The target is a bacterial hydrogenase maturation protease.

Target sequence: MAGILREPTCLVGVGHILRRDDGFGPWIAGAVRPGLSGTKVRVIDAEDVPENFVPVIARADCRNVVFVDAVTAEGPPGSVVFGPLADFGEVESSSTHHLALSLSGKFLEAAGKRVFLLGVVPADLGFGSGLTAAVARTATALRDLILRSAAPPSD

Starting binder sequence: MFEEVFKSFDEFIKEYGYERIRVEVREKRRGNRNLQIRTLYYRPRDSDNSEAPLHIRLIWRVE

All structures and effects described here are computational predictions, and none has been confirmed by experiment.

In the first step, E15→P seems to leave predicted affinity intact. Binder E15, in the helix, forms a salt bridge with target R148, whereas proline makes no lasting contact. Binder E4 also loses its hydrogen bonds to the target's N-terminus, while binder Y16 and Y18 gain contacts with target D144 and R137, respectively. These changes may offset one another, and the starting design remains the running best.

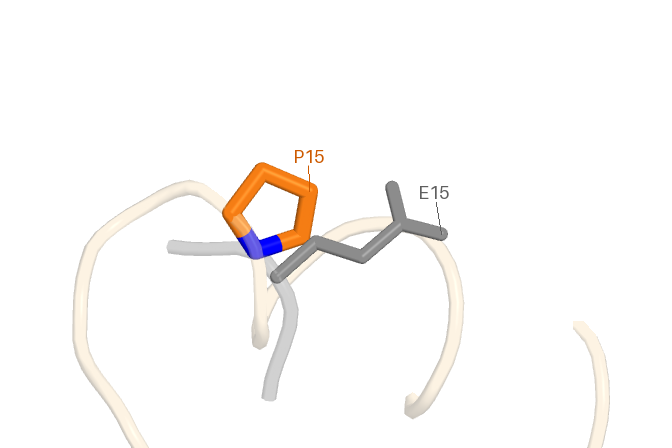
E15→P, with the old binder laid onto the new pose, the old side chain gray and the new one orange; target residues, blue in close-ups, are too distant to appear here. Only one of the repeated predictions is pictured each time, with dashes for its possible hydrogen bonds; a bond that most other predictions lack is treated as absent in the text.

Set against the running best, E4→I is predicted to match it. The helix glutamate hydrogen-bonds to the backbone of target M1, A2 and G3, which an isoleucine side chain cannot do, and binder S8 loses its hold on target M1 as well. These bonds to the end of the target chain appear dispensable, but the mutation is not kept.

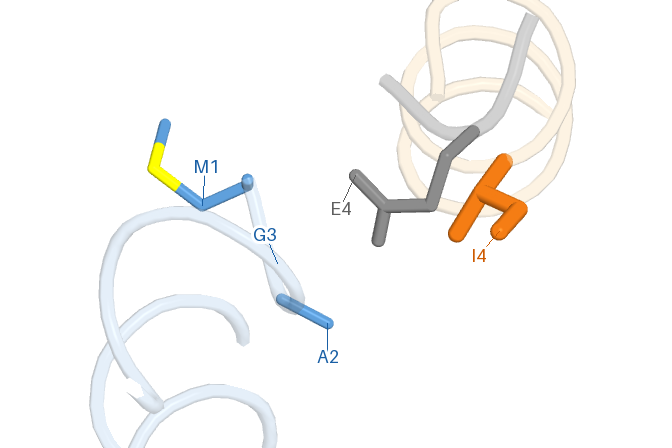
E4→I, with target M1, A2 and G3.

The modelled interaction between the target and the V5→I variant benefits. Both side chains rest against target F82 from the binder helix, and isoleucine's extra carbon may fill the space beside the ring more completely. Elsewhere, binder R57 gains a salt bridge with target E74, although binder L58 and W60 give up some packing. The variant becomes the running best.

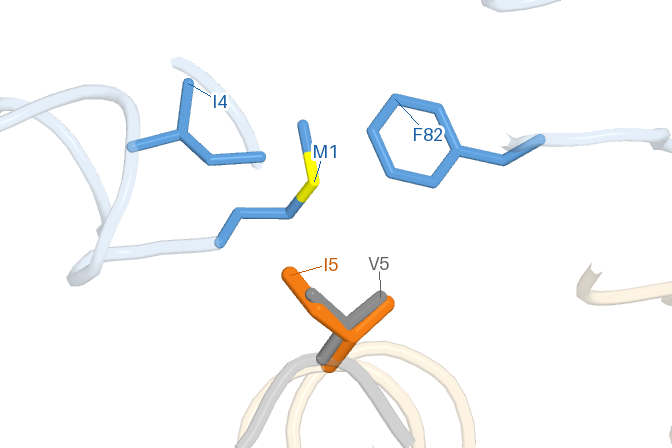
V5→I, with target M1, I4 and F82.

F9→I appears to preserve predicted affinity. The aromatic ring reaches from the helix into a hydrophobic patch of target M1, F82, L118 and L145, whereas isoleucine only grazes L145. The contacts do not explain why so much packing can be lost without penalty. The binder keeps F9.

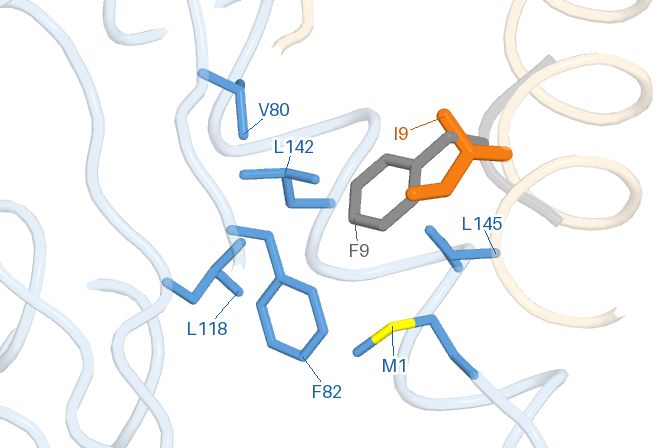
F9→I, with target M1, V80, F82, L118, L142 and L145.

The A52→Y variant is computed to be level with the running best. In this binder loop, alanine touches target P76, while tyrosine lies against target A133 and A134. Nearby binder L54 loses contact with target G78 and S79, so the larger residue may simply trade one patch for another. Alanine stays.

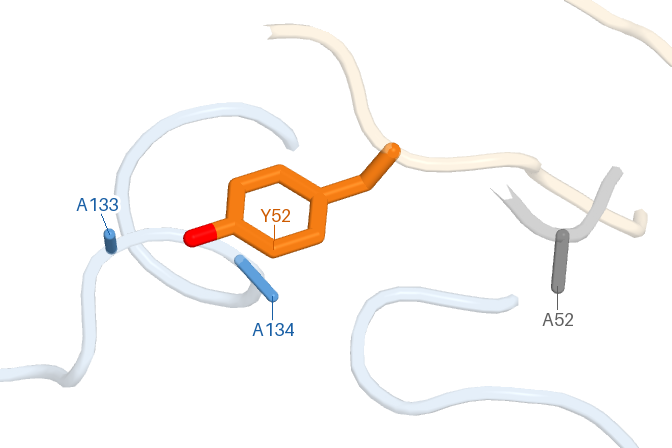
A52→Y, with target A133 and A134 and the old binder laid onto the new pose.

With L54→F, the predicted interaction suffers. Leucine, in the binder's third strand, sits against target G78 and S79, and phenylalanine keeps both contacts and extends to target V80. However, the salt bridge between binder R57 and target E74 disappears. One possibility is that the bulky ring disturbs the fit where binder and target strands pair. The mutation is dropped.

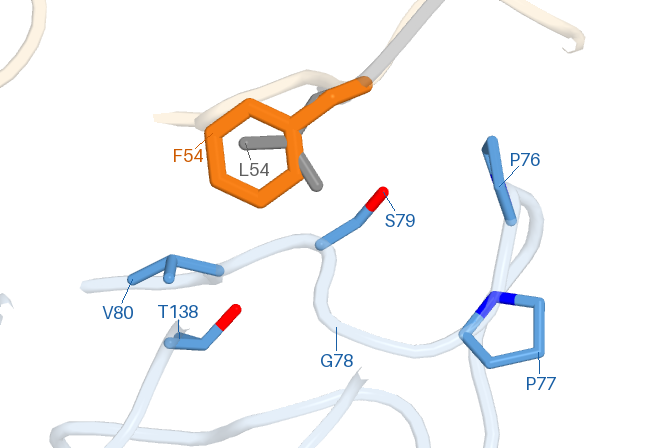
L54→F, with target P76 through V80 and T138.

E15→A seems to have little effect on computed affinity. Alanine gives up the salt bridge to target R148 and finds no stable partner, while binder R57 gains a salt bridge with target E92. Together with the proline result, this suggests that the charge pair at binder position 15 is not essential. The running best is unchanged.

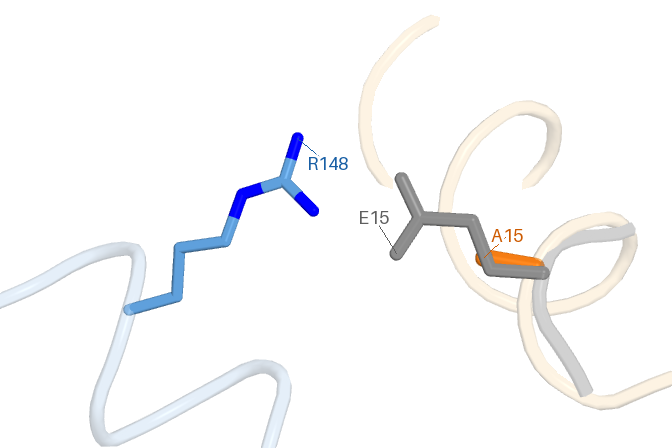
E15→A, with target R148.

Compared with the running best, L54→I is predicted to perform better. Where leucine packs against target G78 and S79, isoleucine only skims the stretch from P76 to S79. Further along the strand, binder R57 gains a hydrogen bond to the backbone of target E74 and a salt bridge with target E92, and binder E51 pairs with target R137. Because β-branched residues favor extended backbones, strand geometry may matter more here than contact area, which would also fit the phenylalanine result. The mutation is carried forward with V5→I.

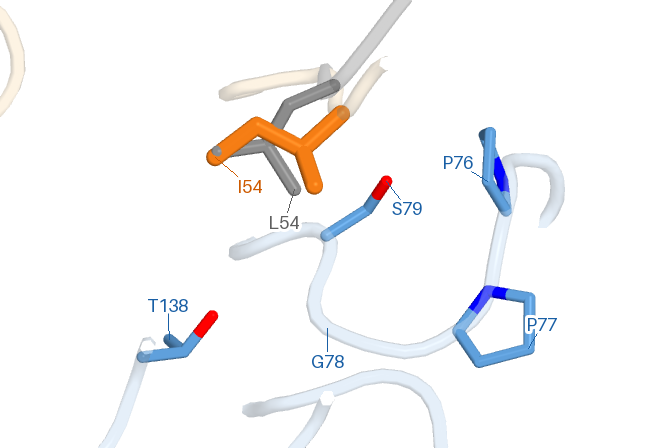
L54→I, with target P76 through S79 and T138.

The modelled interaction of the S8→Q variant with the target weakens. Serine, in the helix, hydrogen-bonds to the backbone of target M1, and glutamine reaches that of target A2 as well. Binder I5, however, no longer touches target M1. That loss, or the cost of ordering a longer side chain, may outweigh the added bond. Serine is retained.

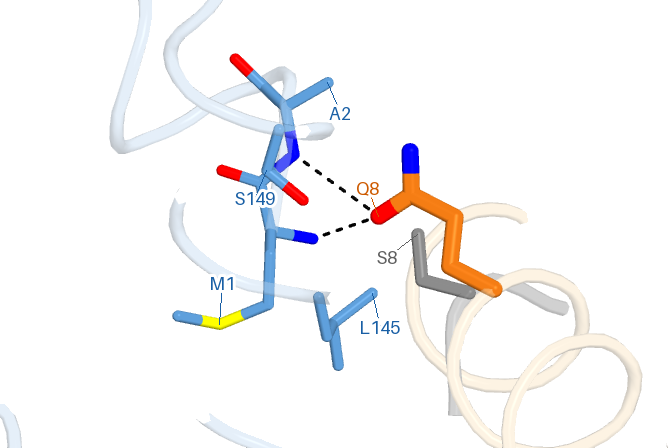
S8→Q, with target M1, A2, L145 and S149.

R30→M is expected to leave affinity about where it is. From the binder's first strand, arginine hydrogen-bonds to the backbone of target A86, pairs with target D87 and leans on target E90. Methionine keeps only the E90 contact, which suggests that the polar interactions add little net benefit. The mutation is not adopted.

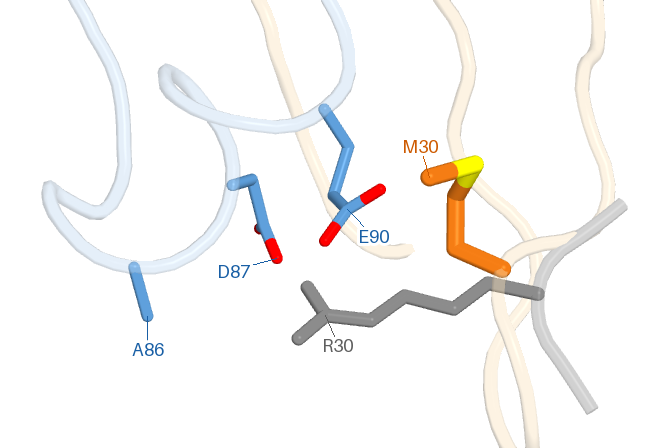
R30→M, with target A86, D87 and E90.

In the predictions, F12→A outperforms the running best. Phenylalanine lies between the binder helix and target A141, D144, L145 and R148, whereas alanine touches only L145. Binder F9 now reaches target V80, and binder E4 packs against target A2. Removing a large ring from a partly charged surface may let the helix settle more favorably. This mutation joins V5→I/L54→I in the running best.

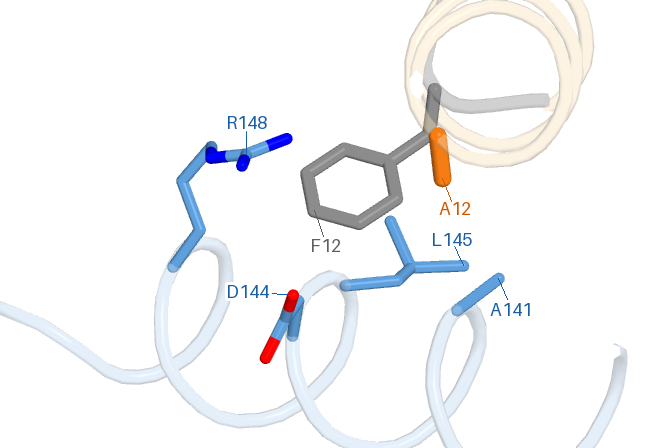
F12→A, with target A141, D144, L145 and R148.

E51→R seems to leave modelled affinity intact. In the current running best, this loop glutamate has no persistent target contact. Arginine lies against target R137, bringing two positive charges together, and the repulsion may cancel any gain from packing. The step is not carried forward.

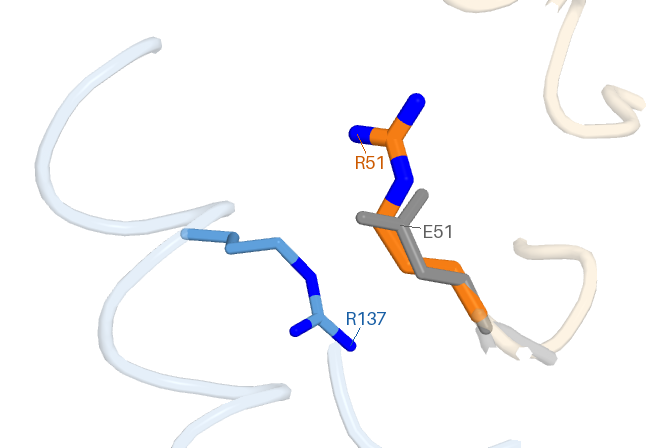
E51→R, with target R137.

At the same position, E51→N is predicted to match the running best. Unlike the unengaged glutamate, asparagine both touches and hydrogen-bonds to target R137. A bond from a loop probably competes with water and restricts motion, which could leave little net gain. Glutamate remains.

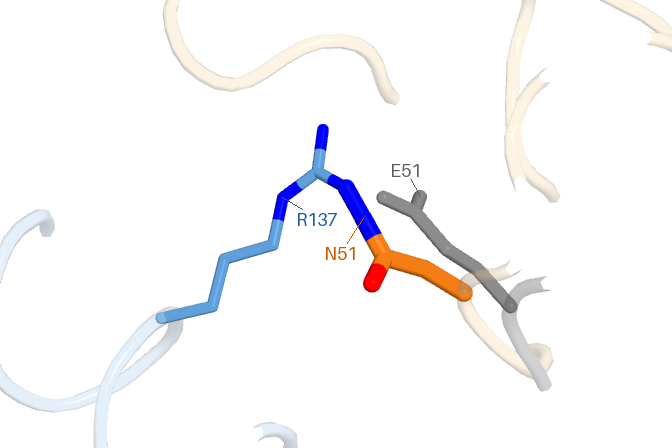
E51→N, with target R137.

The computed interaction between the target and the I13→M variant suffers. Either helix residue makes only glancing contact with target A141, so the effect is probably indirect. Binder F9 loses target V80, binder H55 loses target P76, and binder R57 exchanges its hydrogen bond to the backbone of target E74 for a salt bridge. Methionine may alter how the binder's helix sits on its own sheet. Isoleucine is kept.

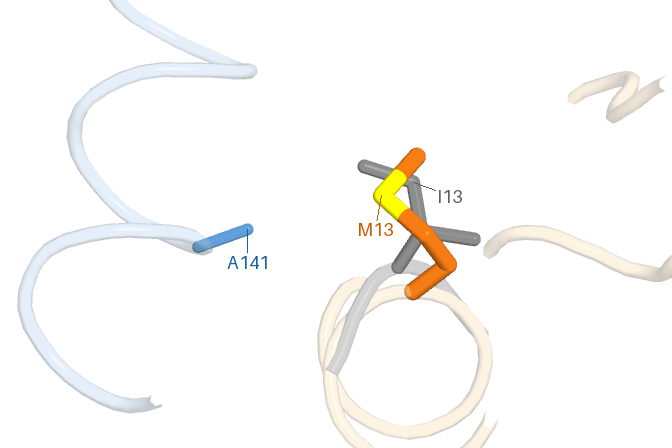
I13→M, with target A141.

R33→K appears to make little difference to predicted affinity. Arginine, in the second strand, hardly reaches target D87, whereas lysine forms a salt bridge with it. Binder R61 already pairs with that aspartate, so another positive partner may be redundant. The running best stands.

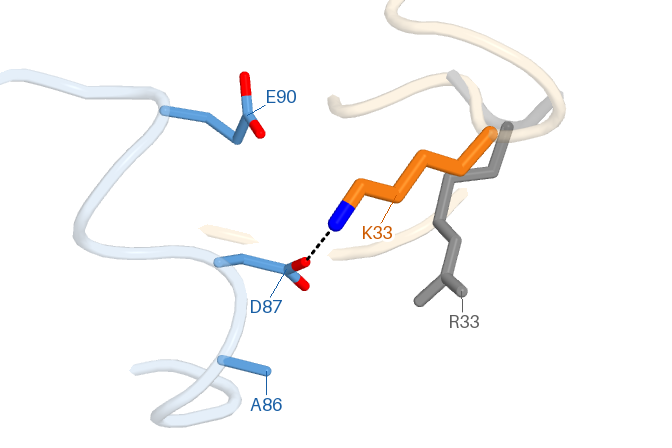
R33→K, with target A86, D87 and E90.

R61→I is predicted to fall short of the running best. This third-strand arginine packs against target D87 and forms a salt bridge with it, while the shorter, uncharged isoleucine merely brushes it. Binder I5 and F9 also lose contact with target M1 and V80, respectively. The charge pair plausibly secures this end of the strand, and arginine is retained.

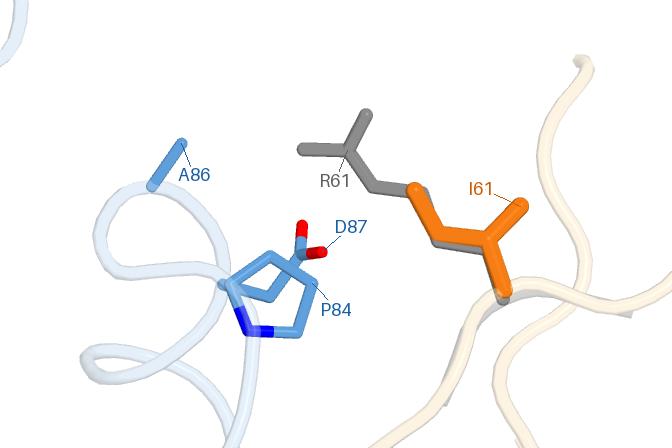
R61→I, with target P84, A86 and D87.

The best design overall carries V5→I/F12→A/L54→I. It is predicted to be far better than the starting binder, and its interface is modelled with confidence.

Final binder sequence: MFEEIFKSFDEAIKEYGYERIRVEVREKRRGNRNLQIRTLYYRPRDSDNSEAPIHIRLIWRVE

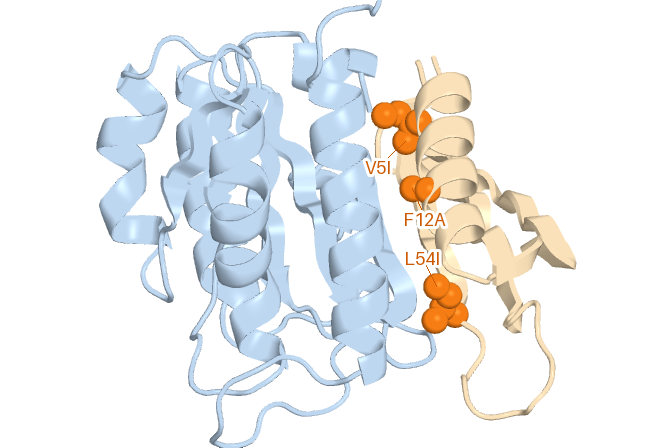
The final complex, with the target pale blue, the binder pale orange and the side chains of V5→I/F12→A/L54→I as orange spheres.

The predictions favor a binder that pairs a strand with the target's sheet and lays a helix across the adjoining hydrophobic surface. Binder H55, R57 and I59 make backbone hydrogen bonds with target V80 and F82, while I59 covers target F88 and V91, W60 covers target P84 and F116, and R57 pairs with target E92. These binder positions are not varied, so their importance is inferred from the structure. On either side of them, the models prefer β-branched isoleucine at position 54 and positively charged arginine at 61, opposite target D87.

In the binder helix, the predictions favor isoleucine at position 5 against target F82, small side chains at 8 and 12, and isoleucine at 13. Position 9 faces a hydrophobic patch and accepts phenylalanine or isoleucine. The models disfavor phenylalanine at 12 or 54, glutamine at 8, methionine at 13 and isoleucine at 61. Adding or removing polar contacts at binder positions 4, 15, 30, 33 and 51 changes little, so extra contacts alone are a poor guide to predicted affinity for this target.